User: What is the target, and where does the nanobody sit on it?

Model: The target is the transcriptional regulatory protein WalR from Micromonospora, possibly just one domain of it. The site is a largely hydrophobic helical surface and the loop beside it. Every verdict on binding here, like every structure, comes from computation rather than experiment.

User: Here is the target: MTLSQRPLDLPFTEFKLLVHLANRRGVPQSWQELLRTVWGTTDLLGGRDVVKSAIYRLRSRLASIPGGTNYLRTLRGVGYLMPDLPADQP

And the starting nanobody, numbered sequentially along its chain: QVQLVESGGGLVQPGGSLRLSCAASGFTLTSYVMGWFRQDPGKEREFVAALNPSGLIRAYADSVKGRFTISRDNAKNTLYLQMNNPKPEDTAVYYCARGDDLLFKGLGRGVDYWGQGTQVTVSS

In silico complex, binder last:
């Protein structure tokens, strides 16, 4: 158990993204909401792709820990969320 | 009342090490995102490291990755920054910060409380 509890190191943007989603478990967040709260802007050119790329990279990093592939869901046409999981929460 | 008191700063030689401490009072530090920032005179504060409430997720600025380690002692309600292999460009005032869920929106934004700061000087 202790080895599976080693800290995960993230780039700062992915850290903010994870923290934001973890504070709102079970609530879908649109890419516009994530852009606003994590990047601090509503008018970044290509903002949807910026968010999508950050989510992709965050998923890739989470895949390195047990259960990490279940931390993030994409709801097509809606956005992204962290499910309300009973264990192994970040 | 919420207080963050940094200590452990000082003069260090390149390649040495230094550990900064941040004693928190008025709240339990494991309930918040905690971080370290630094500032040169006349410049904006820049992000150094952060630790999420569970202690399992960390972030580092690219410039310090692999050299600095954020950690905490829950029993002492104290946050740490271990600075290994410091370089002259690490010279700055270092601040402990308590954040909210919008932490780090822009440089130094999303911080509820700042400490007073502790000077670190890396000799050239």
């Amino acid at each position: 158990m202790t080895l599976s509890q080693r800290p995960l190191d993230l780039p700062f943007t992915e850290f903010k993204l994870l923290v934001h989603l973890a504070n709102r478990r079970g609530v879908p967040q649109s890419w516009q909401e994530l852009l606003r709260t994590v990047w601090g802007t509503t008018d970044l050119l290509g903002g949807r792709d910026v968010v999508k790329s950050a989510i992709y990279r965050l998923r890739s990093r989470l895949a390195s820990i047990p259960g990490g592939t279940n931390y993030l869901r994409t709801l097509r046409g809606v956005g992204y969320l962290m499910p309300d999981l009973p264990a192994d929460q970040p | 009342q919420v207080q963050l008191v940094e200590s452990g700063g000082g003069l260090v030689q390149p390649g040495g090490s230094l550990r900064l401490s941040c004693a928190a009072s008025g709240f339990t530090l494991t309930s918040y995102v905690m971080g370290w920032f630094r500032q040169d005179p006349g410049k904006e504060r820049e992000f150094v490291a952060a630790l999420n409430p569970s202690g399992l997720i960390r972030a580092y600025a690219d410039s310090v990755k692999g050299r600095f380690t954020i950690s905490r002692d829950n029993a002492k309600n104290t946050l740490y920054l271990q600075m290994n292999n410091p370089k002259p460009e690490d010279t700055a005032v270092y601040y402990c910060a308590r954040g909210d869920d919008l932490l780090f929106k822009g440089l130094g934004r999303g911080v509820d409380y700042w400490g007073q700061g502790t000077q670190v000087t890396v000799s050239s």

How do they meet?

Model: The binder's CDR2 runs along the target's loop, with Leu56 and Arg58 making backbone hydrogen bonds and Arg58 forming a salt bridge to target Asp9. Binder Val33, Ala50, Asn52, Ile57, Ala59 and Phe104 surround target Phe15. This design is the initial running best.

User: Is the Ile57→Met + Leu102→Thr mutant a predicted improvement or regression in binding?

Model: A large regression, with no reliable pose. Ile57 in CDR2 rests on target Leu8, Leu10, Phe15 and Leu18, while Leu102 in CDR3 has no steady contact. Flexible methionine may fit that patch poorly, but the two effects cannot be separated.

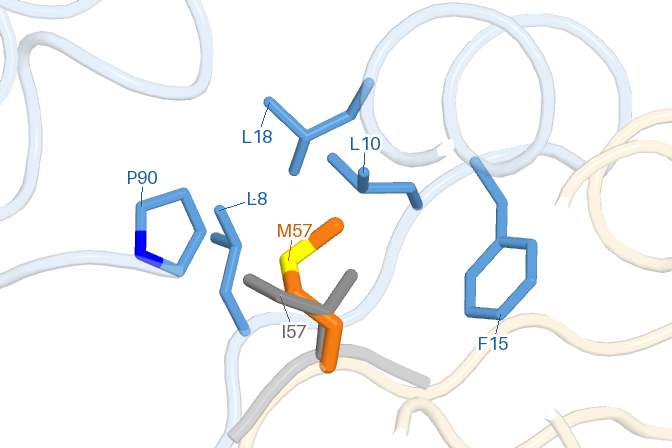
Ile57→Met overlaid on the earlier pose near target Leu8, Leu10, Phe15 and Leu18, with the old side chain gray, the new orange and target residues blue. Dashes in these pictures mark polar contacts in a single prediction; some don't hold up in repeat predictions, and the text doesn't count them.

User: Could Lys105→Met + Leu107→Gln change the binder's grip?

Model: Yes, the predicted grip loosens sharply, and no convincing complex emerges. In CDR3, Lys105 only grazes target Thr37 and Leu107 makes no lasting contact, so the contacts do not explain it.

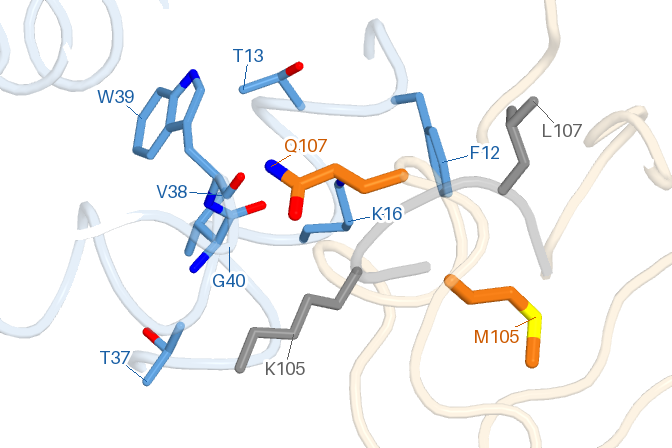
Lys105→Met + Leu107→Gln overlaid on the earlier pose near target Lys16 and Thr37.

User: Categorise Val33→Met by its expected effect on affinity.

Model: Affinity-reducing, as modelled. Either side chain at this CDR1 position touches target Phe15 and Val19, but binder Ile57 now loses target Leu8 and picks up Met1. The longer methionine may nudge the binder out of position.

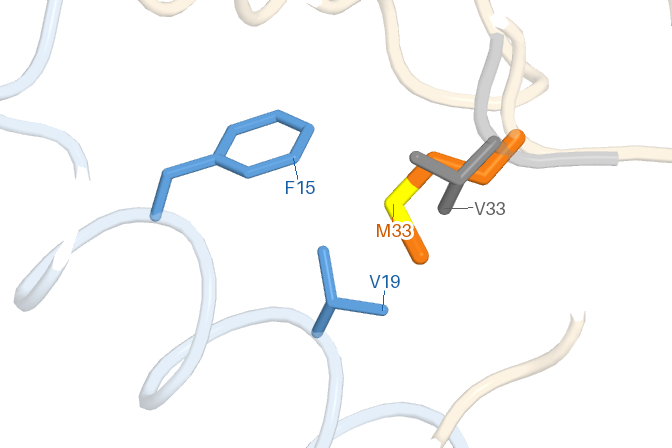
Val33→Met beside target Phe15 and Val19.

User: Does Leu56→Val + Lys105→Ala improve on the running best or fall behind?

Model: It falls far behind in predicted binding, with no dependable pose. Leu56 lies against target Gln5 and bonds to the Leu8 backbone, while Lys105 brushes Thr37. Beta-branched valine might disturb that pairing, though losing the lysine could also matter.

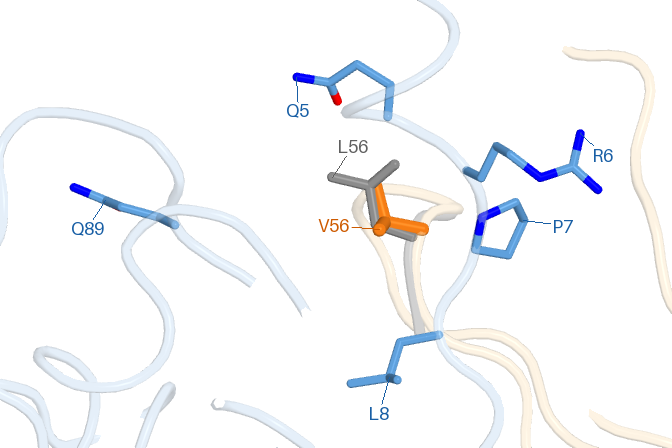
Leu56→Val overlaid on the earlier pose near target Gln5, Pro7 and Leu8.

User: What happens to the grip with Ser54→Asp + Asp101→Ile?

Model: It is predicted to loosen. Ile101 in CDR3 settles against target Asn23, which aspartate only skimmed, while position 54 in CDR2 loses its faint touch on Pro90. Binder Val33, Ile57 and Phe104 lose target Val19, Leu8 and Lys16, respectively, which probably outweighs the gain at the edge.

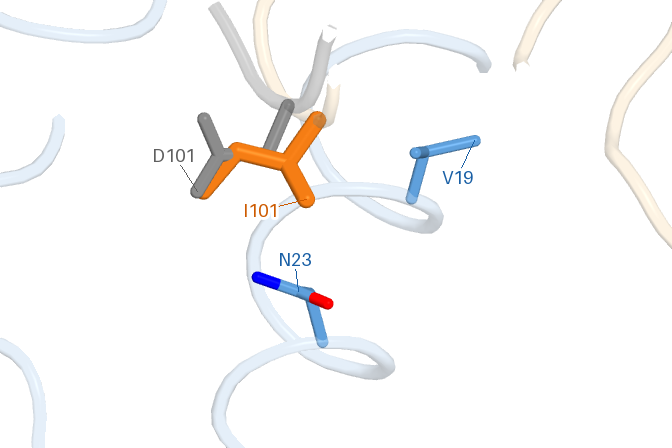
Asp101→Ile beside target Val19 and Asn23.

User: How would you classify Leu51→Ile?

Model: Affinity-neutral in the prediction, so it is not kept. Both isomers at this CDR2 position only graze target Phe15.

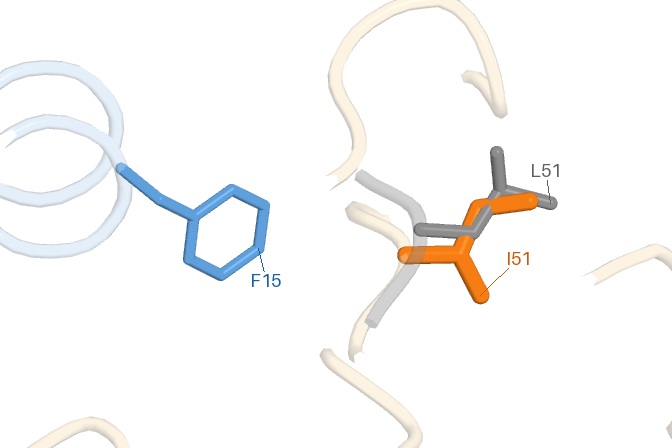
Leu51→Ile beside target Phe15.

User: For binding, is Asn52→Tyr + Leu56→Phe a step forward or back?

Model: A predicted step forward, and it becomes the running best. In CDR2, Asn52 reaches only target Phe15, whereas Tyr52 also covers Leu18 and Val19. Phe56 keeps leucine's contacts with target Gln5 and Leu8. A broad ring plausibly suits the hydrophobic helix, but neither substitution can be credited separately.

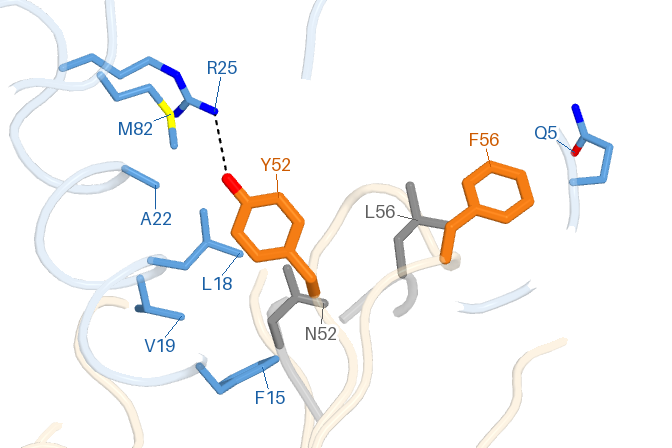
Asn52→Tyr + Leu56→Phe near target Gln5, Phe15, Leu18 and Val19.

User: Does Tyr52→Arg alter the hold on the target?

Model: Yes, the modelled hold weakens greatly, leaving no trustworthy pose. Arginine replaces the ring covering target Phe15, Leu18 and Val19 with a positive charge, which is likely costly to bury there.

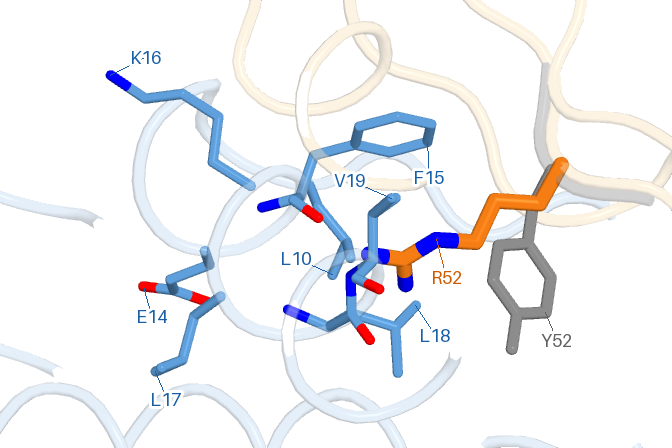
Tyr52→Arg overlaid on the earlier pose near target Phe15, Leu18 and Val19.

User: Categorise Ile57→Met + Leu103→Phe.

Model: Predicted to be affinity-reducing. Met57 keeps target Leu10 and Leu18 and gains Leu8, but gives up Phe15. Position 103 in CDR3 only brushes target Lys16 either way. Binder Phe56 adds target Arg6, Pro7 and Leu8, so extra contacts alone do not ensure a gain.

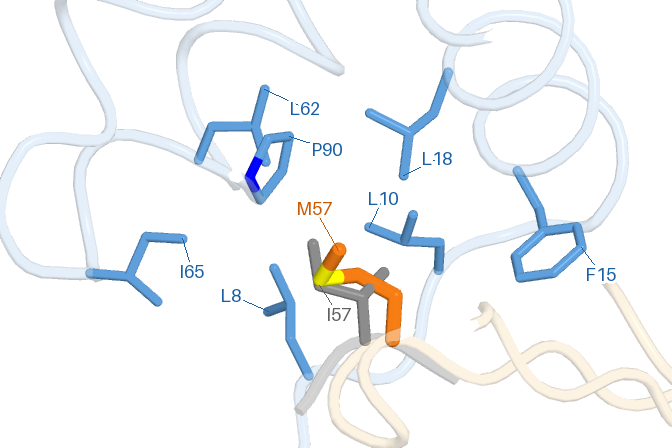
Ile57→Met among target Leu8, Leu10, Phe15 and Leu18.

User: Is Ile57→Phe an improvement or a regression?

Model: A predicted improvement, carried forward as the running best. Phe57 keeps target Leu10, Phe15 and Leu18 and adds Leu8, Leu62 and Pro90, while binder Phe56 gains target Pro7, Leu8 and Ile65. The larger, rigid ring seems to fill a hydrophobic pocket that isoleucine only partly occupies.

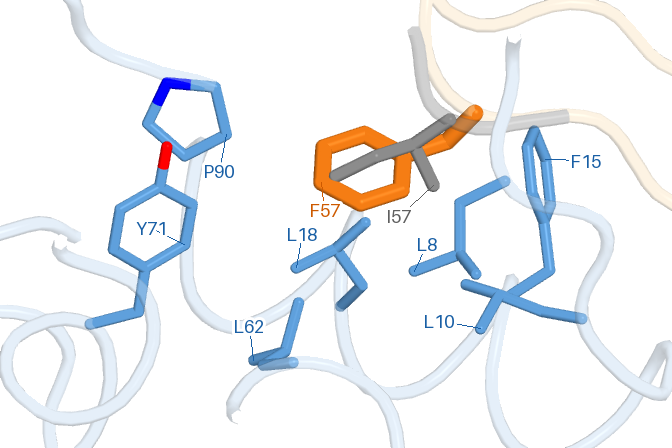
Ile57→Phe among target Leu8, Leu10, Phe15, Leu18, Leu62 and Pro90.

User: Could Leu51→Ile shift the grip on this background?

Model: No, the computed grip stays about the same, and the running best stands. Either residue makes only glancing contact with target Phe15.

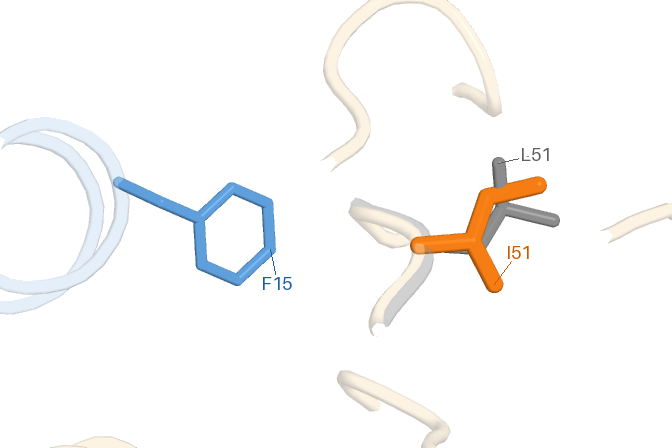
Leu51→Ile next to target Phe15.

User: Which affinity category fits Phe57→Leu?

Model: Strongly affinity-reducing, by prediction. Leu57 still touches target Leu8, Phe15, Leu18 and Pro90 but loses Leu10 and Leu62. Hydrophobicity alone appears insufficient without the ring's size and shape.

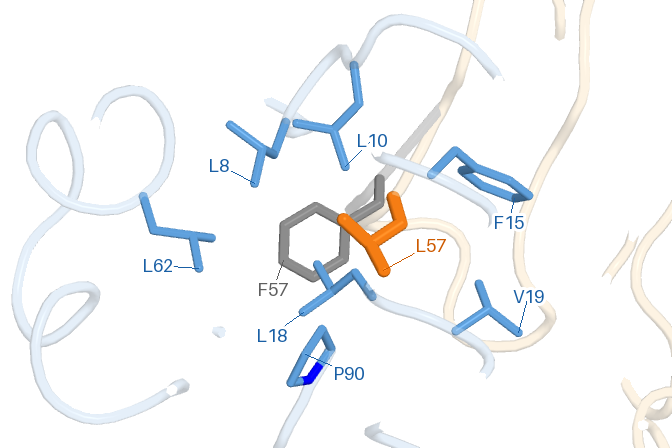
Phe57→Leu among target Leu8, Leu10, Phe15, Leu18 and Leu62.

User: Is Ser54→Gly better or worse than the running best?

Model: Far worse in predicted binding, with no credible pose. Ser54 only skims target Pro90, so contacts explain little. Glycine may make CDR2 too flexible to position its aromatic rings.

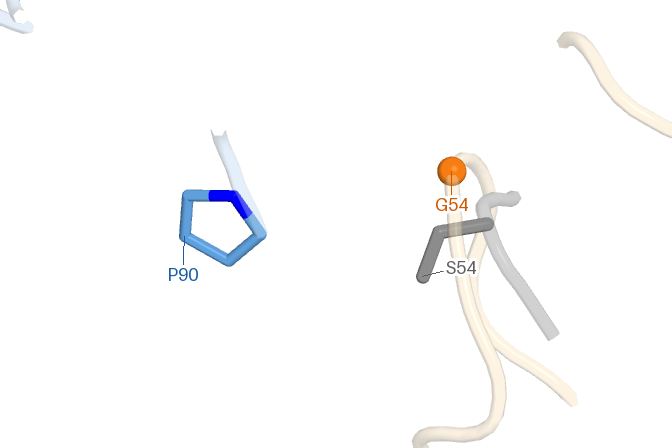
Ser54→Gly overlaid on the earlier pose near target Pro90.

User: How does the grip respond to Leu29→Phe + Leu51→Ile?

Model: It is predicted to tighten, and this mutant becomes the running best. Position 29 in CDR1 has no steady target contact before or after, and position 51 still grazes target Phe15. Binder Tyr52 leaves Phe15, and binder Arg58 stops packing against target Asp9 but keeps its salt bridge. These contacts do not explain the gain. Since Leu51→Ile alone is neutral, Phe29 probably contributes, perhaps by supporting the loops from within.

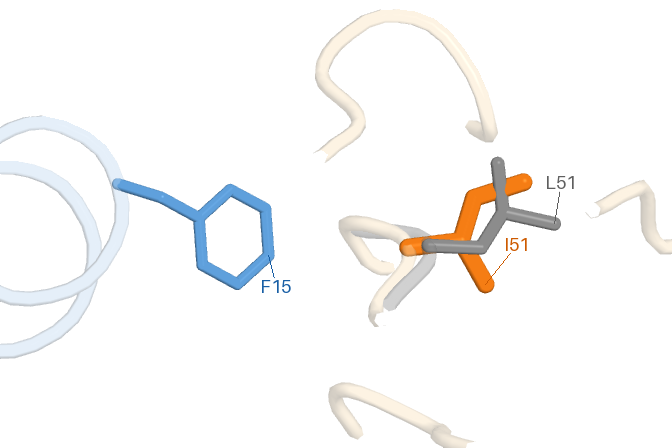
Leu51→Ile alongside target Phe15.

User: Categorise Leu102→His.

Model: Heavily affinity-reducing in the model, which finds no reliable pose. Leu102 has just a light touch on target Thr37, too little to explain this. A more polar residue might unsettle CDR3 itself.

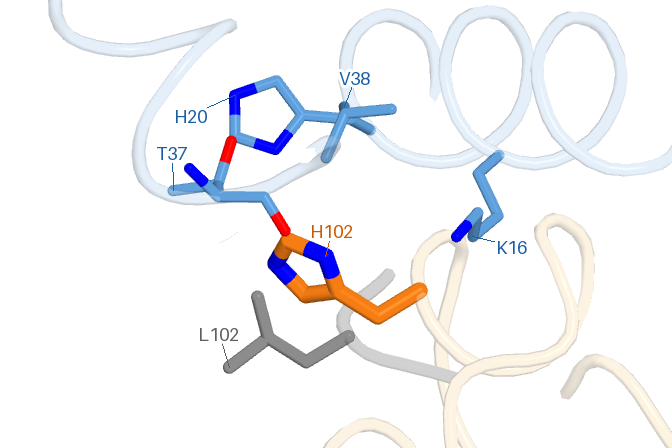
Leu102→His overlaid on the earlier pose near target Lys16, His20 and Thr37.

User: Does Tyr52→Arg + Leu102→Trp advance binding or set it back?

Model: It is a large predicted setback, without a convincing pose. In the running best, Tyr52 lies on target Leu18, Val19 and Ala22 and hydrogen-bonds to Arg25, while Leu102 grazes Thr37. Arg52 could repel target Arg25, and it is already damaging alone on an earlier background, so tryptophan's part is unclear.

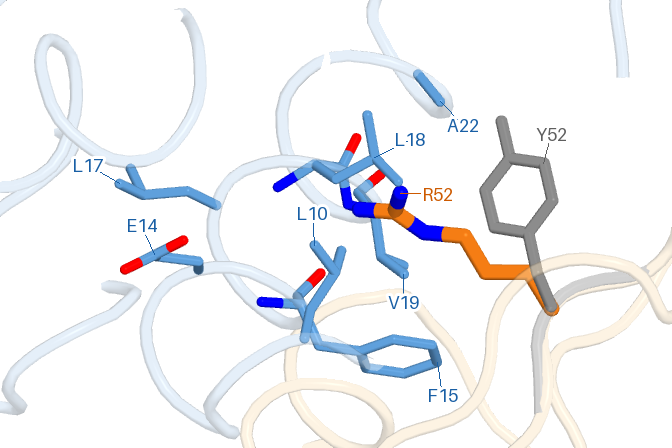
Tyr52→Arg overlaid on the earlier pose near target Leu18, Val19 and Ala22.

User: Could Tyr52→Gln + Asp100→Phe affect the grip?

Model: Yes, the expected grip slackens greatly. Gln52 touches target Phe15 and Pro90 instead of Leu18, Val19 and Ala22, and the Arg25 bond disappears. In CDR3, position 100 goes from brushing target Asn23 to bonding with it through the backbone, while binder Phe56 loses Pro90. Losing the tyrosine is a plausible cause, though it is not isolated here.

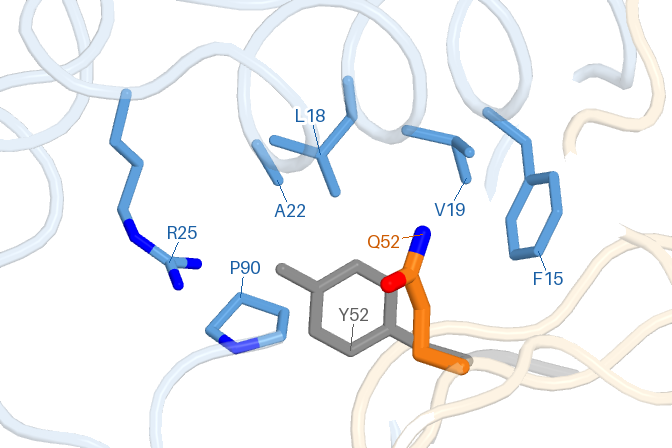
Tyr52→Gln near target Phe15, Leu18, Val19, Arg25 and Pro90.

User: How does Phe56→Leu + Phe57→Ile rate for affinity?

Model: Markedly affinity-reducing, as computed. Leu56 keeps the backbone bond to target Leu8 but sheds the ring's packing on Gln5 through Leu8, Ile65 and Pro90. Ile57 retains target Leu10, Phe15 and Leu18 but loses Leu8, Leu62 and Tyr71. Binder Tyr52 also trades target Ala22 for Pro90. The smaller pair apparently leaves the site underfilled.

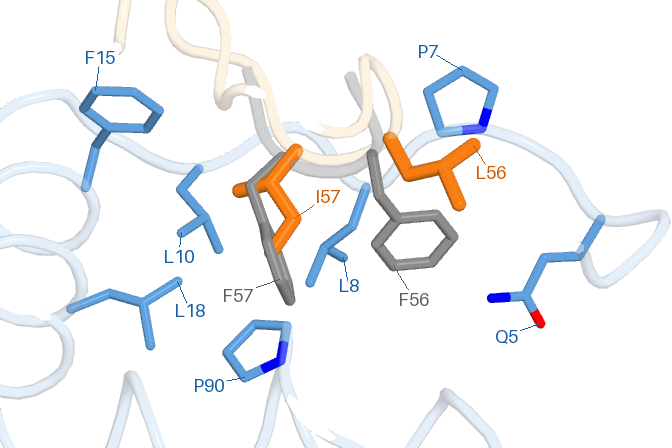
Phe56→Leu + Phe57→Ile near target Gln5, Pro7, Leu8, Leu10, Phe15 and Leu18.

User: Is Tyr52→Gly an improvement or a regression?

Model: A large predicted regression. Gly52 scarcely reaches target Phe15, and the packing on Leu18, Val19 and Ala22 vanishes along with the Arg25 bond. With no charge introduced, this suggests the tyrosine itself matters.

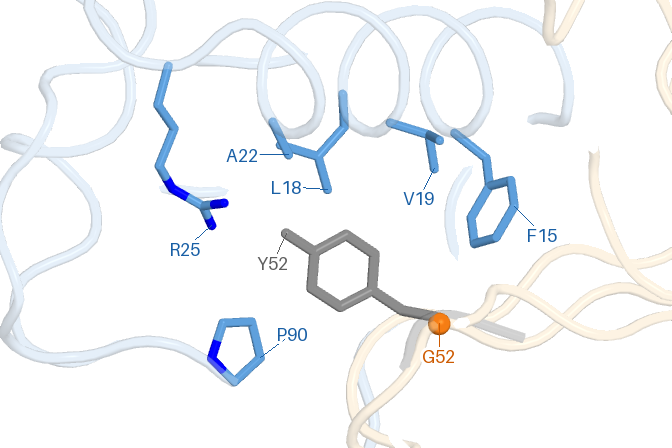
Tyr52→Gly near target Phe15, Leu18, Val19, Ala22 and Arg25.

User: Which design is best overall?

Model: The one carrying Leu29→Phe + Leu51→Ile + Asn52→Tyr + Leu56→Phe + Ile57→Phe. It is predicted to bind far better than the start, with a confidently modelled interface.

Its sequence is: QVQLVESGGGLVQPGGSLRLSCAASGFTFTSYVMGWFRQDPGKEREFVAAIYPSGFFRAYADSVKGRFTISRDNAKNTLYLQMNNPKPEDTAVYYCARGDDLLFKGLGRGVDYWGQGTQVTVSS

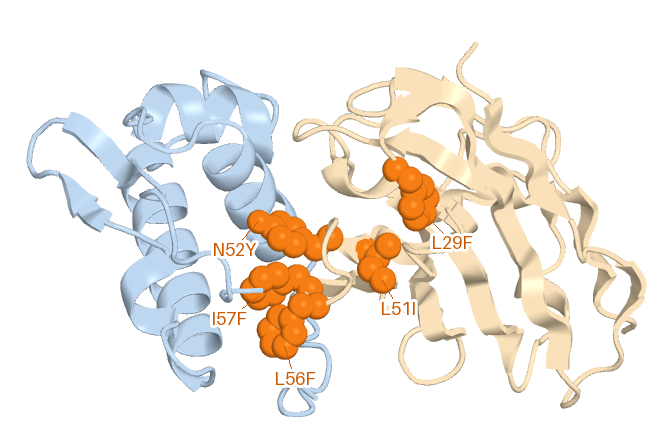
The whole final complex, with the target pale blue, the binder pale orange and side chains that differ from the start as orange spheres.

User: What does this target want from a binder?

Model: The predictions favor three aromatic residues in CDR2. Tyr52 covers target Leu18, Val19 and Ala22 and bonds to Arg25. Phe56 lies along the target's loop from Gln5 to Leu8. Phe57 fills the pocket formed by target Leu8, Leu10, Phe15, Leu18, Leu62 and Tyr71. Beside them, binder Arg58 pairs with the loop's backbone and the charge of target Asp9.

Compact binder Val33, Ala50 and Ala59 flank target Phe15, while binder Phe47 and Phe104 meet target Phe12. At the edge, binder Asp101 forms a salt bridge with target Arg24, and binder Lys105 bonds to the backbone of target Arg36. Phe29 is favored alongside Ile51, although position 51 accepts either isomer.

In the binder, the predictions argue against arginine or glycine at 52, nonaromatic replacements at 57 and methionine at 33. They also favor keeping Ser54 and Leu102, where substitutions can be costly despite very little contact with the target.